# Designing a minibinder against a Spirochaetota metallophosphoesterase

A tryptophan, with its broad indole ring and single hydrogen-bond donor, sits on one of the helices of our target, a metallophosphoesterase from Spirochaetota. The sequence used here may be just one domain of the protein.

Target sequence: MKTLKILCVADEVDLLVYSSSIRERFGDIDLILSAGDLPGEYLGFIASMLNRPMISVAGNHDPDDRASGNWISGGLSIENMQERDRTGLGRLSFGIRKEAGISVLGIPGSMLYNGGVNQYSDASMKLKLLLLAPLLLARRLLKGRGVDIILAHAPPRGIHDAGDRCHQGFTAFNWLIHLAAPSYFVHGHIHVYDSRQARQEKYGETAIVNVYGHRVLTMELGK

Starting minibinder, 94 residues: DDDFDFDFDAFTEELEEAFAPEIDSLEKLINLLAKILQAAASGDEEEADKAMKKFKKQMRAGEKKGSNGSGAYKRLLKAIRRLFRFIERFMRRR

Predicted complex (target, then binder):
Amino acid sequence: MKTLKILCVADEVDLLVYSSSIRERFGDIDLILSAGDLPGEYLGFIASMLNRPMISVAGNHDPDDRASGNWISGGLSIENMQERDRTGLGRLSFGIRKEAGISVLGIPGSMLYNGGVNQYSDASMKLKLLLLAPLLLARRLLKGRGVDIILAHAPPRGIHDAGDRCHQGFTAFNWLIHLAAPSYFVHGHIHVYDSRQARQEKYGETAIVNVYGHRVLTMELGK
Amino acid sequence: DDDFDFDFDAFTEELEEAFAPEIDSLEKLINLLAKILQAAASGDEEEADKAMKKFKKQMRAGEKKGSNGSGAYKRLLKAIRRLFRFIERFMRRR
Repeated sequence: MKTLKILCVADEVDLLVYSSSIRERFGDIDLILSAGDLPGEYLGFIASMLNRPMISVAGNHDPDDRASGNWISGGLSIENMQERDRTGLGRLSFGIRKEAGISVLGIPGSMLYNGGVNQYSDASMKLKLLLLAPLLLARRLLKGRGVDIILAHAPPRGIHDAGDRCHQGFTAFNWLIHLAAPSYFVHGHIHVYDSRQARQEKYGETAIVNVYGHRVLTMELGK
Repeated sequence: DDDFDFDFDAFTEELEEAFAPEIDSLEKLINLLAKILQAAASGDEEEADKAMKKFKKQMRAGEKKGSNGSGAYKRLLKAIRRLFRFIERFMRRR
């Protein structure tokens, strides 16, 4: 059994990460995950300084990845994932990628509130995830889990979400977690300014984690 | 014509509005497949067989509802049926 460390970032540049001390503080990181709404310069700094794999998803304030075309047909192949990763930031959009022995499903965007880019209704999110469901179930049969981590920008409904339209979570994610049985559901989007606000909740066997700013997770390979 | 501009969000909204019962049927089938896998993983063969019988019943109902349904619905049903047959065969060969 090998313990891996995962640096997760989201939403705001974190000065503990964006620092000349990043190698000393985070030198033992195996995988970097970005849940979106972060500047490319910041992500580039992290990637170059740590020299570890990075996977990211777009938030509602990030550029529109859908402009690249056939996201559904392309999100399930390595060639199409590489084509979508033109930014060098490991960008995923309704796709699965394996890095450092960890499989990650990337889901961009927030709840629809003004018709902007990377925004979805709860129903449209469910439909997109239904198209992935046969693949996730096949992976669960063959590998024990649909994926190890779900990386999303927005939270599930009723867990770490807020009441306004922009920050309301997706019920499709609560369903997806039961379907894919990941170890972690990692999200941002919901800013945490009060240390008393919960950042992690258990949902079945899955830990749902708000990684606003930064957070380090551990994972045991072989489970 | 290889240049295809597709408004996925408008298409998705139109499909959801027109075919809500089909989406509900697909979700029920997926949930039954997940129950089969969960029961099999826990070694509960009786529960797995029960869930497989429920899947077959729901699949017939889903095919009946979708006889006039969209091509996307019919393709997803076919993929779900193929996955079920693979699971059923896989479980019997273990």

All structures and outcomes here are computed, with each effect on binding judged from a predicted complex and never measured. Each mutant is built on the best design so far, called the template, and compared with it. The first template is the starting design, which the prediction cannot place reliably on the target. Swaps always refer to binder residues.

## E13Q, E27A and N31D

The mutant carrying E13Q, E27A and N31D comes out behind in the prediction. It neutralizes one glutamate in helix 1, trims another in helix 2 to a methyl group, and adds an acid one turn further on. Neither version has a dependable binding mode, so there are no contacts to explain the loss.

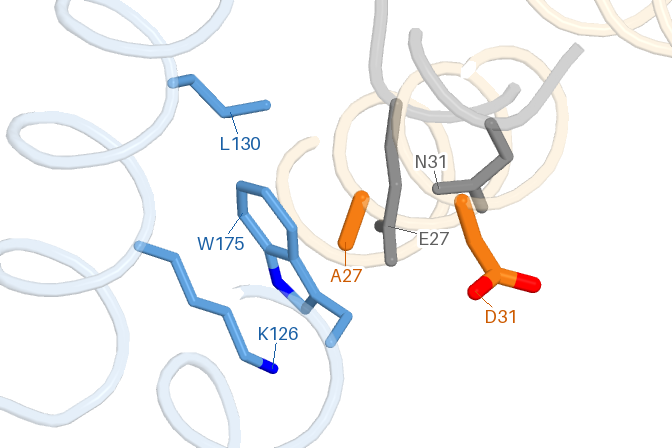
E27A and N31D near target K126, L130 and W175, with old side chains in gray, new ones in orange and target residues in blue. The close-ups each come from a single predicted structure, whose polar contacts are dashed; the discussion ignores those that don't recur across predictions.

## F8I, L26N and L76S

F8I, L26N and L76S together are predicted to be deleterious. Helix 1 loses an aromatic ring, while helices 2 and 4 each trade a leucine for a smaller polar residue. Less hydrophobic surface could hurt either folding or docking, but the placement is too uncertain to tell.

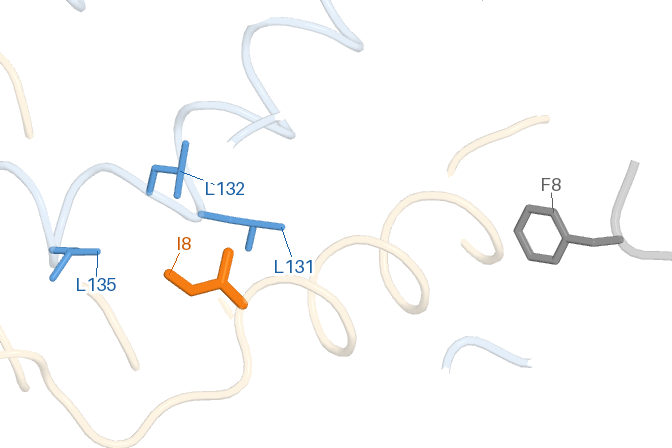
F8I with target L131, L132 and L135, the old binder overlaid on the new pose.

## R81E and F90Y

With R81E and F90Y, both in helix 4, the design scores below the template. One swap reverses a charge and the other adds a hydroxyl to a ring. The binder still finds no definite position, and the cause of the decline is unclear.

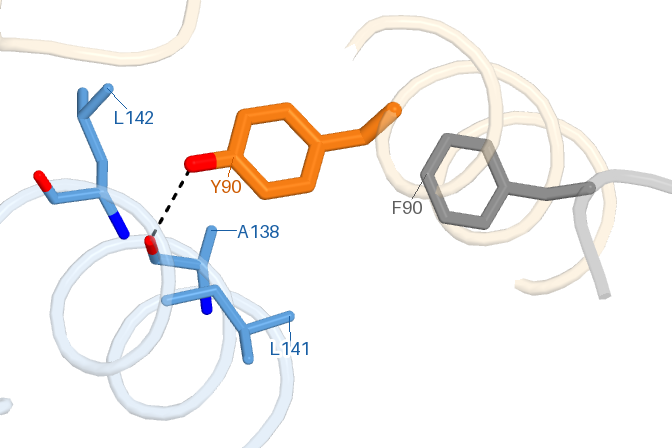
F90Y with target A138, L141 and L142, the old binder superposed on the new pose.

## E16Q, A34Y and L83Y

The combination of E16Q, A34Y and L83Y is computed to be unfavorable. It removes a charge from helix 1 and puts bulky tyrosines into helices 2 and 4. Extra aromatic surface evidently does not guarantee an interface, since the docking remains unresolved.

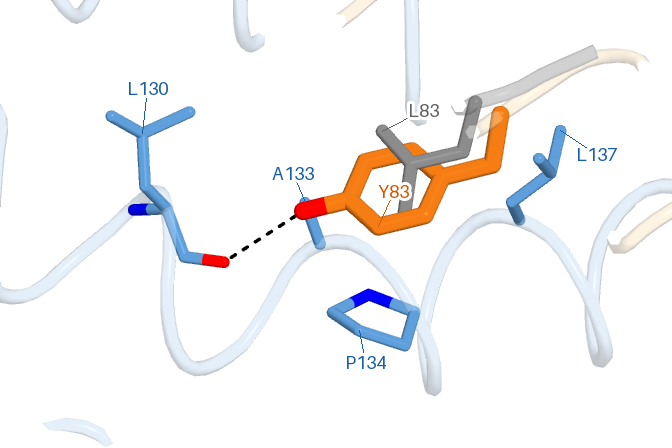
L83Y with target L130, A133, P134 and L137, the old binder overlaid on the new pose.

## E16K, E27H and F86R

The E16K, E27H and F86R mutant is expected to be a weaker binder. Helices 1 and 2 each lose an acid, and a hydrophobic ring in helix 4 becomes a charged arginine. The binder grows considerably more positive without settling on a site, and no single swap can be blamed.

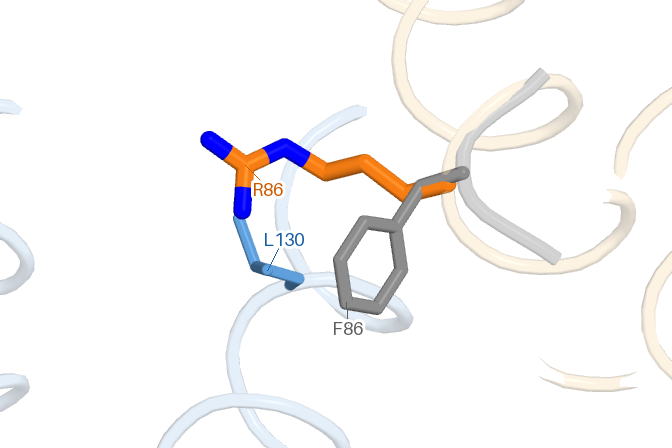
F86R beside target L130, the old binder superposed on the new pose.

## L33E and L37K

L33E with L37K scores below the starting design. Two leucines a turn apart in helix 2 become charged. Glutamate and lysine at this spacing can pair along a helix, but both are costly to bury. That is only a possible explanation, as neither model gives trustworthy contacts.

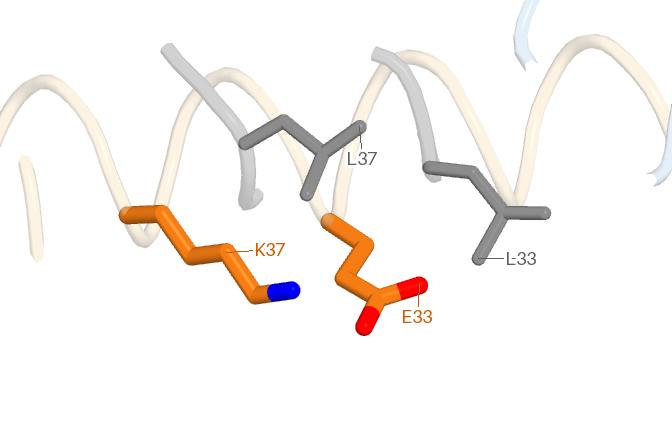
L37K and L33E, the old binder overlaid on the new pose, with no target residue near enough to draw.

## F8M and N31Y

Pairing F8M with N31Y is predicted to be deleterious. Flexible methionine replaces a rigid ring in helix 1, and a large phenol replaces a small amide in helix 2. How the two proteins meet stays uncertain, leaving the result unexplained.

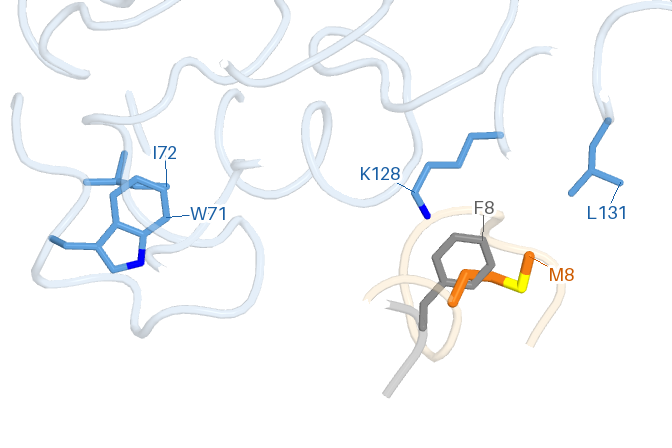
F8M with target W71, I72, K128 and L131.

## D9L and E27A

D9L plus E27A comes out behind in the prediction. Both swaps exchange an acid for a nonpolar residue, in helices 1 and 2 respectively. Alanine at position 27 has now appeared with two different sets of partners, and neither yields a convincing complex.

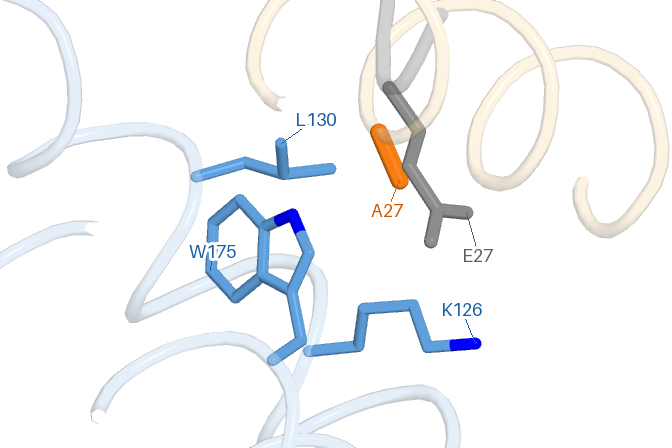
E27A with target K126, L130 and W175.

## I30M, L37D and Q38E

Three swaps in helix 2, I30M, L37D and Q38E, are computed to be unfavorable as a set. A branched side chain becomes a linear one, and two adjacent acids appear, one at the expense of a leucine. Again there is no reliable interface from which to read a cause.

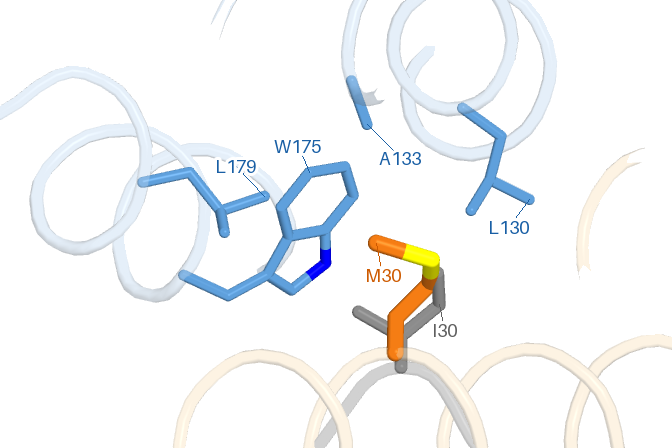
I30M with target L130, A133, W175 and L179, the old binder superposed on the new pose.

## E27D and N31R

With E27D and N31R, the mutant is expected to bind more weakly than the template. Position 27 keeps its negative charge on a shorter side chain, and position 31, a turn along helix 2, gains a positive one. The binder's position remains in doubt.

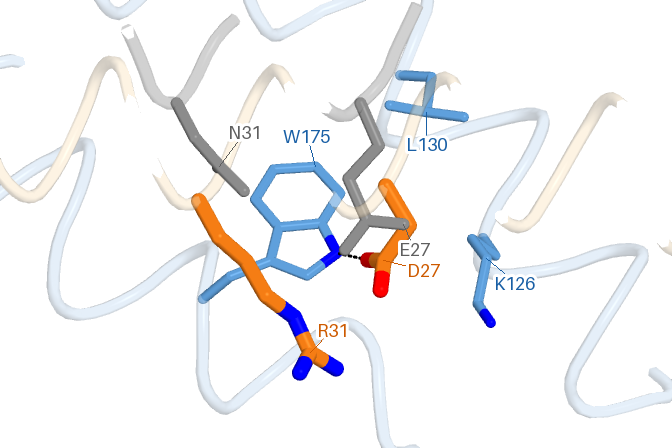
E27D and N31R with target K126, L130 and W175.

## T12H and R82K

T12H and R82K score below the template. The first puts an imidazole into helix 1, and the second is a conservative exchange in helix 4. No credible docking emerges to explain this, and the starting design remains the template.

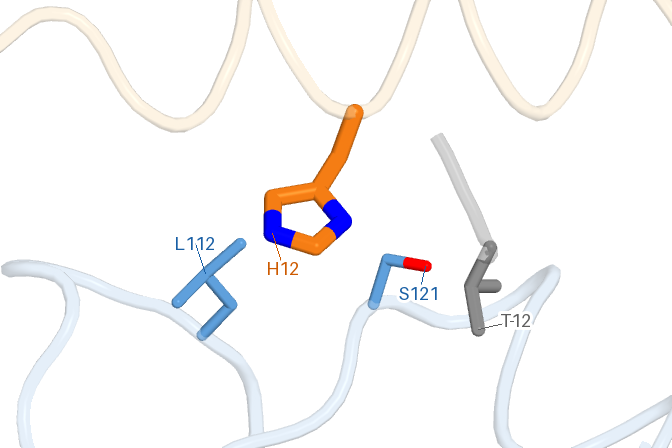
T12H with target L112 and S121, the old binder overlaid on the new pose.

## E27F and F90W

The E27F and F90W mutant comes out far ahead in the prediction. Where there was no dependable arrangement, there is now a defined interface. F27, in helix 2, lies against target K126, L127, L130 and W175. W90, in helix 4, rests on target L141.

The chemistry makes sense. Two leucines, an indole and the aliphatic stem of a lysine form a largely nonpolar surface, which a phenyl ring can cover without burying a charge. The earlier mutants with alanine, histidine or aspartate at position 27 suggest that size and hydrophobicity both matter, although each carried other swaps. At position 90, tryptophan offers a broader face than phenylalanine or tyrosine. Neither swap is tested alone, so they share the credit, and both enter the new template.

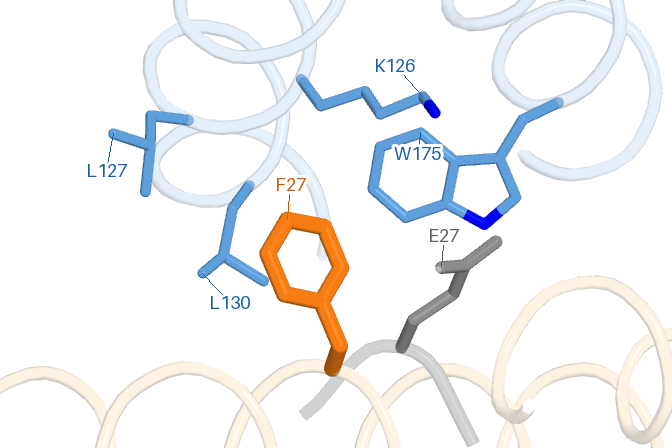
E27F with target K126, L127, L130 and W175.

## F8L and T12H

On this template, F8L and T12H in helix 1 are predicted to be deleterious. F8 had packed against target W175, whereas L8 makes no lasting contact with the target. Position 12 has no consistent partner as either threonine or histidine. Binder L37 picks up target L141, but the design still loses ground.

Losing the aromatic contact is a plausible cause. The mutants with isoleucine or methionine at position 8 also fared worse, though without interpretable structures. T12H may contribute too, and neither swap is kept.

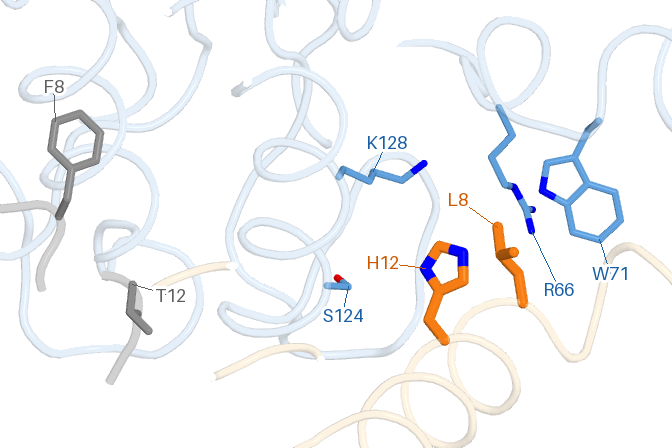
F8L and T12H with target R66, W71, S124 and K128, the old binder superposed on the new pose.

## F4L, I87F and W90M

The mutant with F4L, I87F and W90M scores below the template. In the binder's N-terminal loop, L4 touches target G204 just as F4 did. In helix 4, the two swaps redistribute contact with target L141: F87 packs against it where I87 only grazed it, while M90 barely reaches it where W90 sat against it. Binder L37 also gains a contact with L141.

More neighbors for L141 therefore need not mean a better design. Methionine may be a poor substitute for the rigid indole, or the smaller residue at position 4 may cover less surface. The three swaps cannot be separated, and all are dropped.

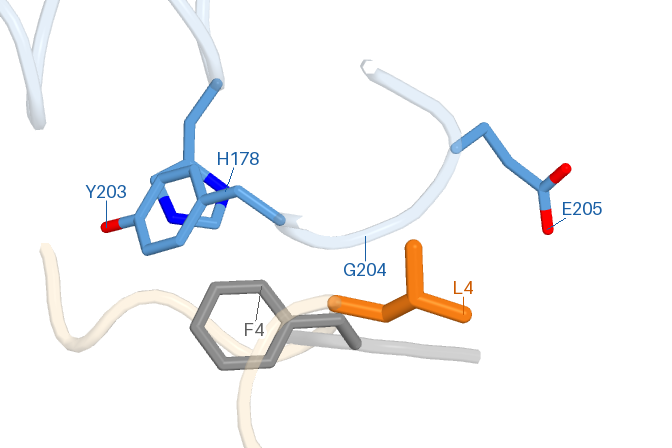
F4L with target H178, Y203, G204 and E205.

## A34L, L37V and A41R

A34L, L37V and A41R, on successive turns of helix 2, are computed to be favorable. A34 only brushed target L137 and L179, whereas L34 packs against both and against H178. Position 37 shifts from target L137, as leucine, to R140 and L141, as valine. A41 had no persistent contact, but R41 lies along target L141 and hydrogen-bonds to its backbone.

One reading is that leucine fills a gap at position 34 while the smaller valine makes room and stays nonpolar. Arginine suits the end of a target helix, where backbone carbonyls are often free to accept hydrogen bonds. Contacts also appear elsewhere: the backbone of binder F4 hydrogen-bonds to target H178, binder E14 forms a salt bridge with target K126, and binder I87 now packs on target L141. The gain belongs to the three swaps jointly, and all are kept.

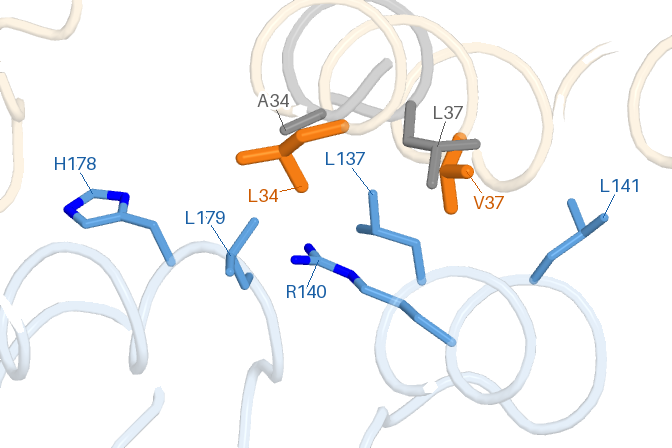
A34L and L37V with target L137, R140, L141, H178 and L179.

## The resulting design

This mutant is the best overall, carrying E27F, A34L, L37V, A41R and F90W. It scores far above the starting design, and its interface is predicted with confidence.

Final sequence: DDDFDFDFDAFTEELEEAFAPEIDSLFKLINLLLKIVQAARSGDEEEADKAMKKFKKQMRAGEKKGSNGSGAYKRLLKAIRRLFRFIERWMRRR

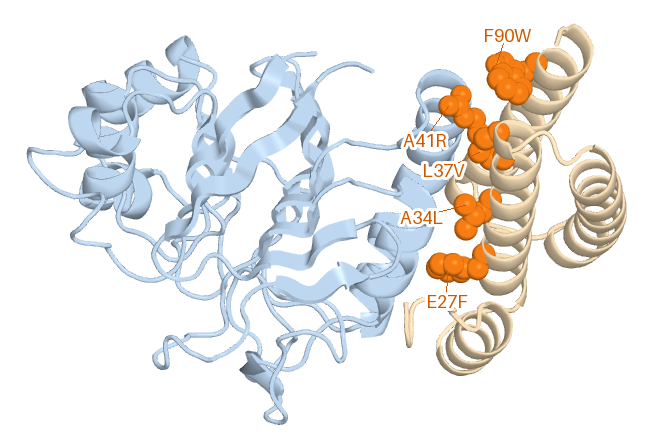
The final complex, with the target in pale blue, the binder in pale orange and side chains that differ from the start as orange spheres.

## What this target wants from a binder

The predictions favor broad hydrophobic coverage of two target helices, the stretches from A123 to L142 and from N174 to L179. Aromatic side chains suit the area around target W175 and H178. Binder F27 and F11 contact W175, F4 and F8 contact H178 in the final model, and F6 touches both. Binder F19 extends the coverage to target A123 and L127.

Aliphatic residues suit the middle of the site, where binder L26, I30, L34, L76 and L83 cover the target from L130 to A138. Target L141 gathers binder V37, F86, I87 and W90, with a compact side chain at 37 and a large ring at 90 in the preferred design. Polar contacts complete the interface: binder E14 with target K126, N31 with W175, and R41 with the L141 backbone. Many of these binder residues are inherited from the start, and their importance is inferred from the model.

The predictions argue against small or polar residues at binder position 27, giving up the rings at 4, 8 or 90, and putting charges at 37 or 86. Tyrosines at 34 and 83 also appear in a losing mutant. These cautions all come from combined swaps, many without a reliable structure, so each is tentative.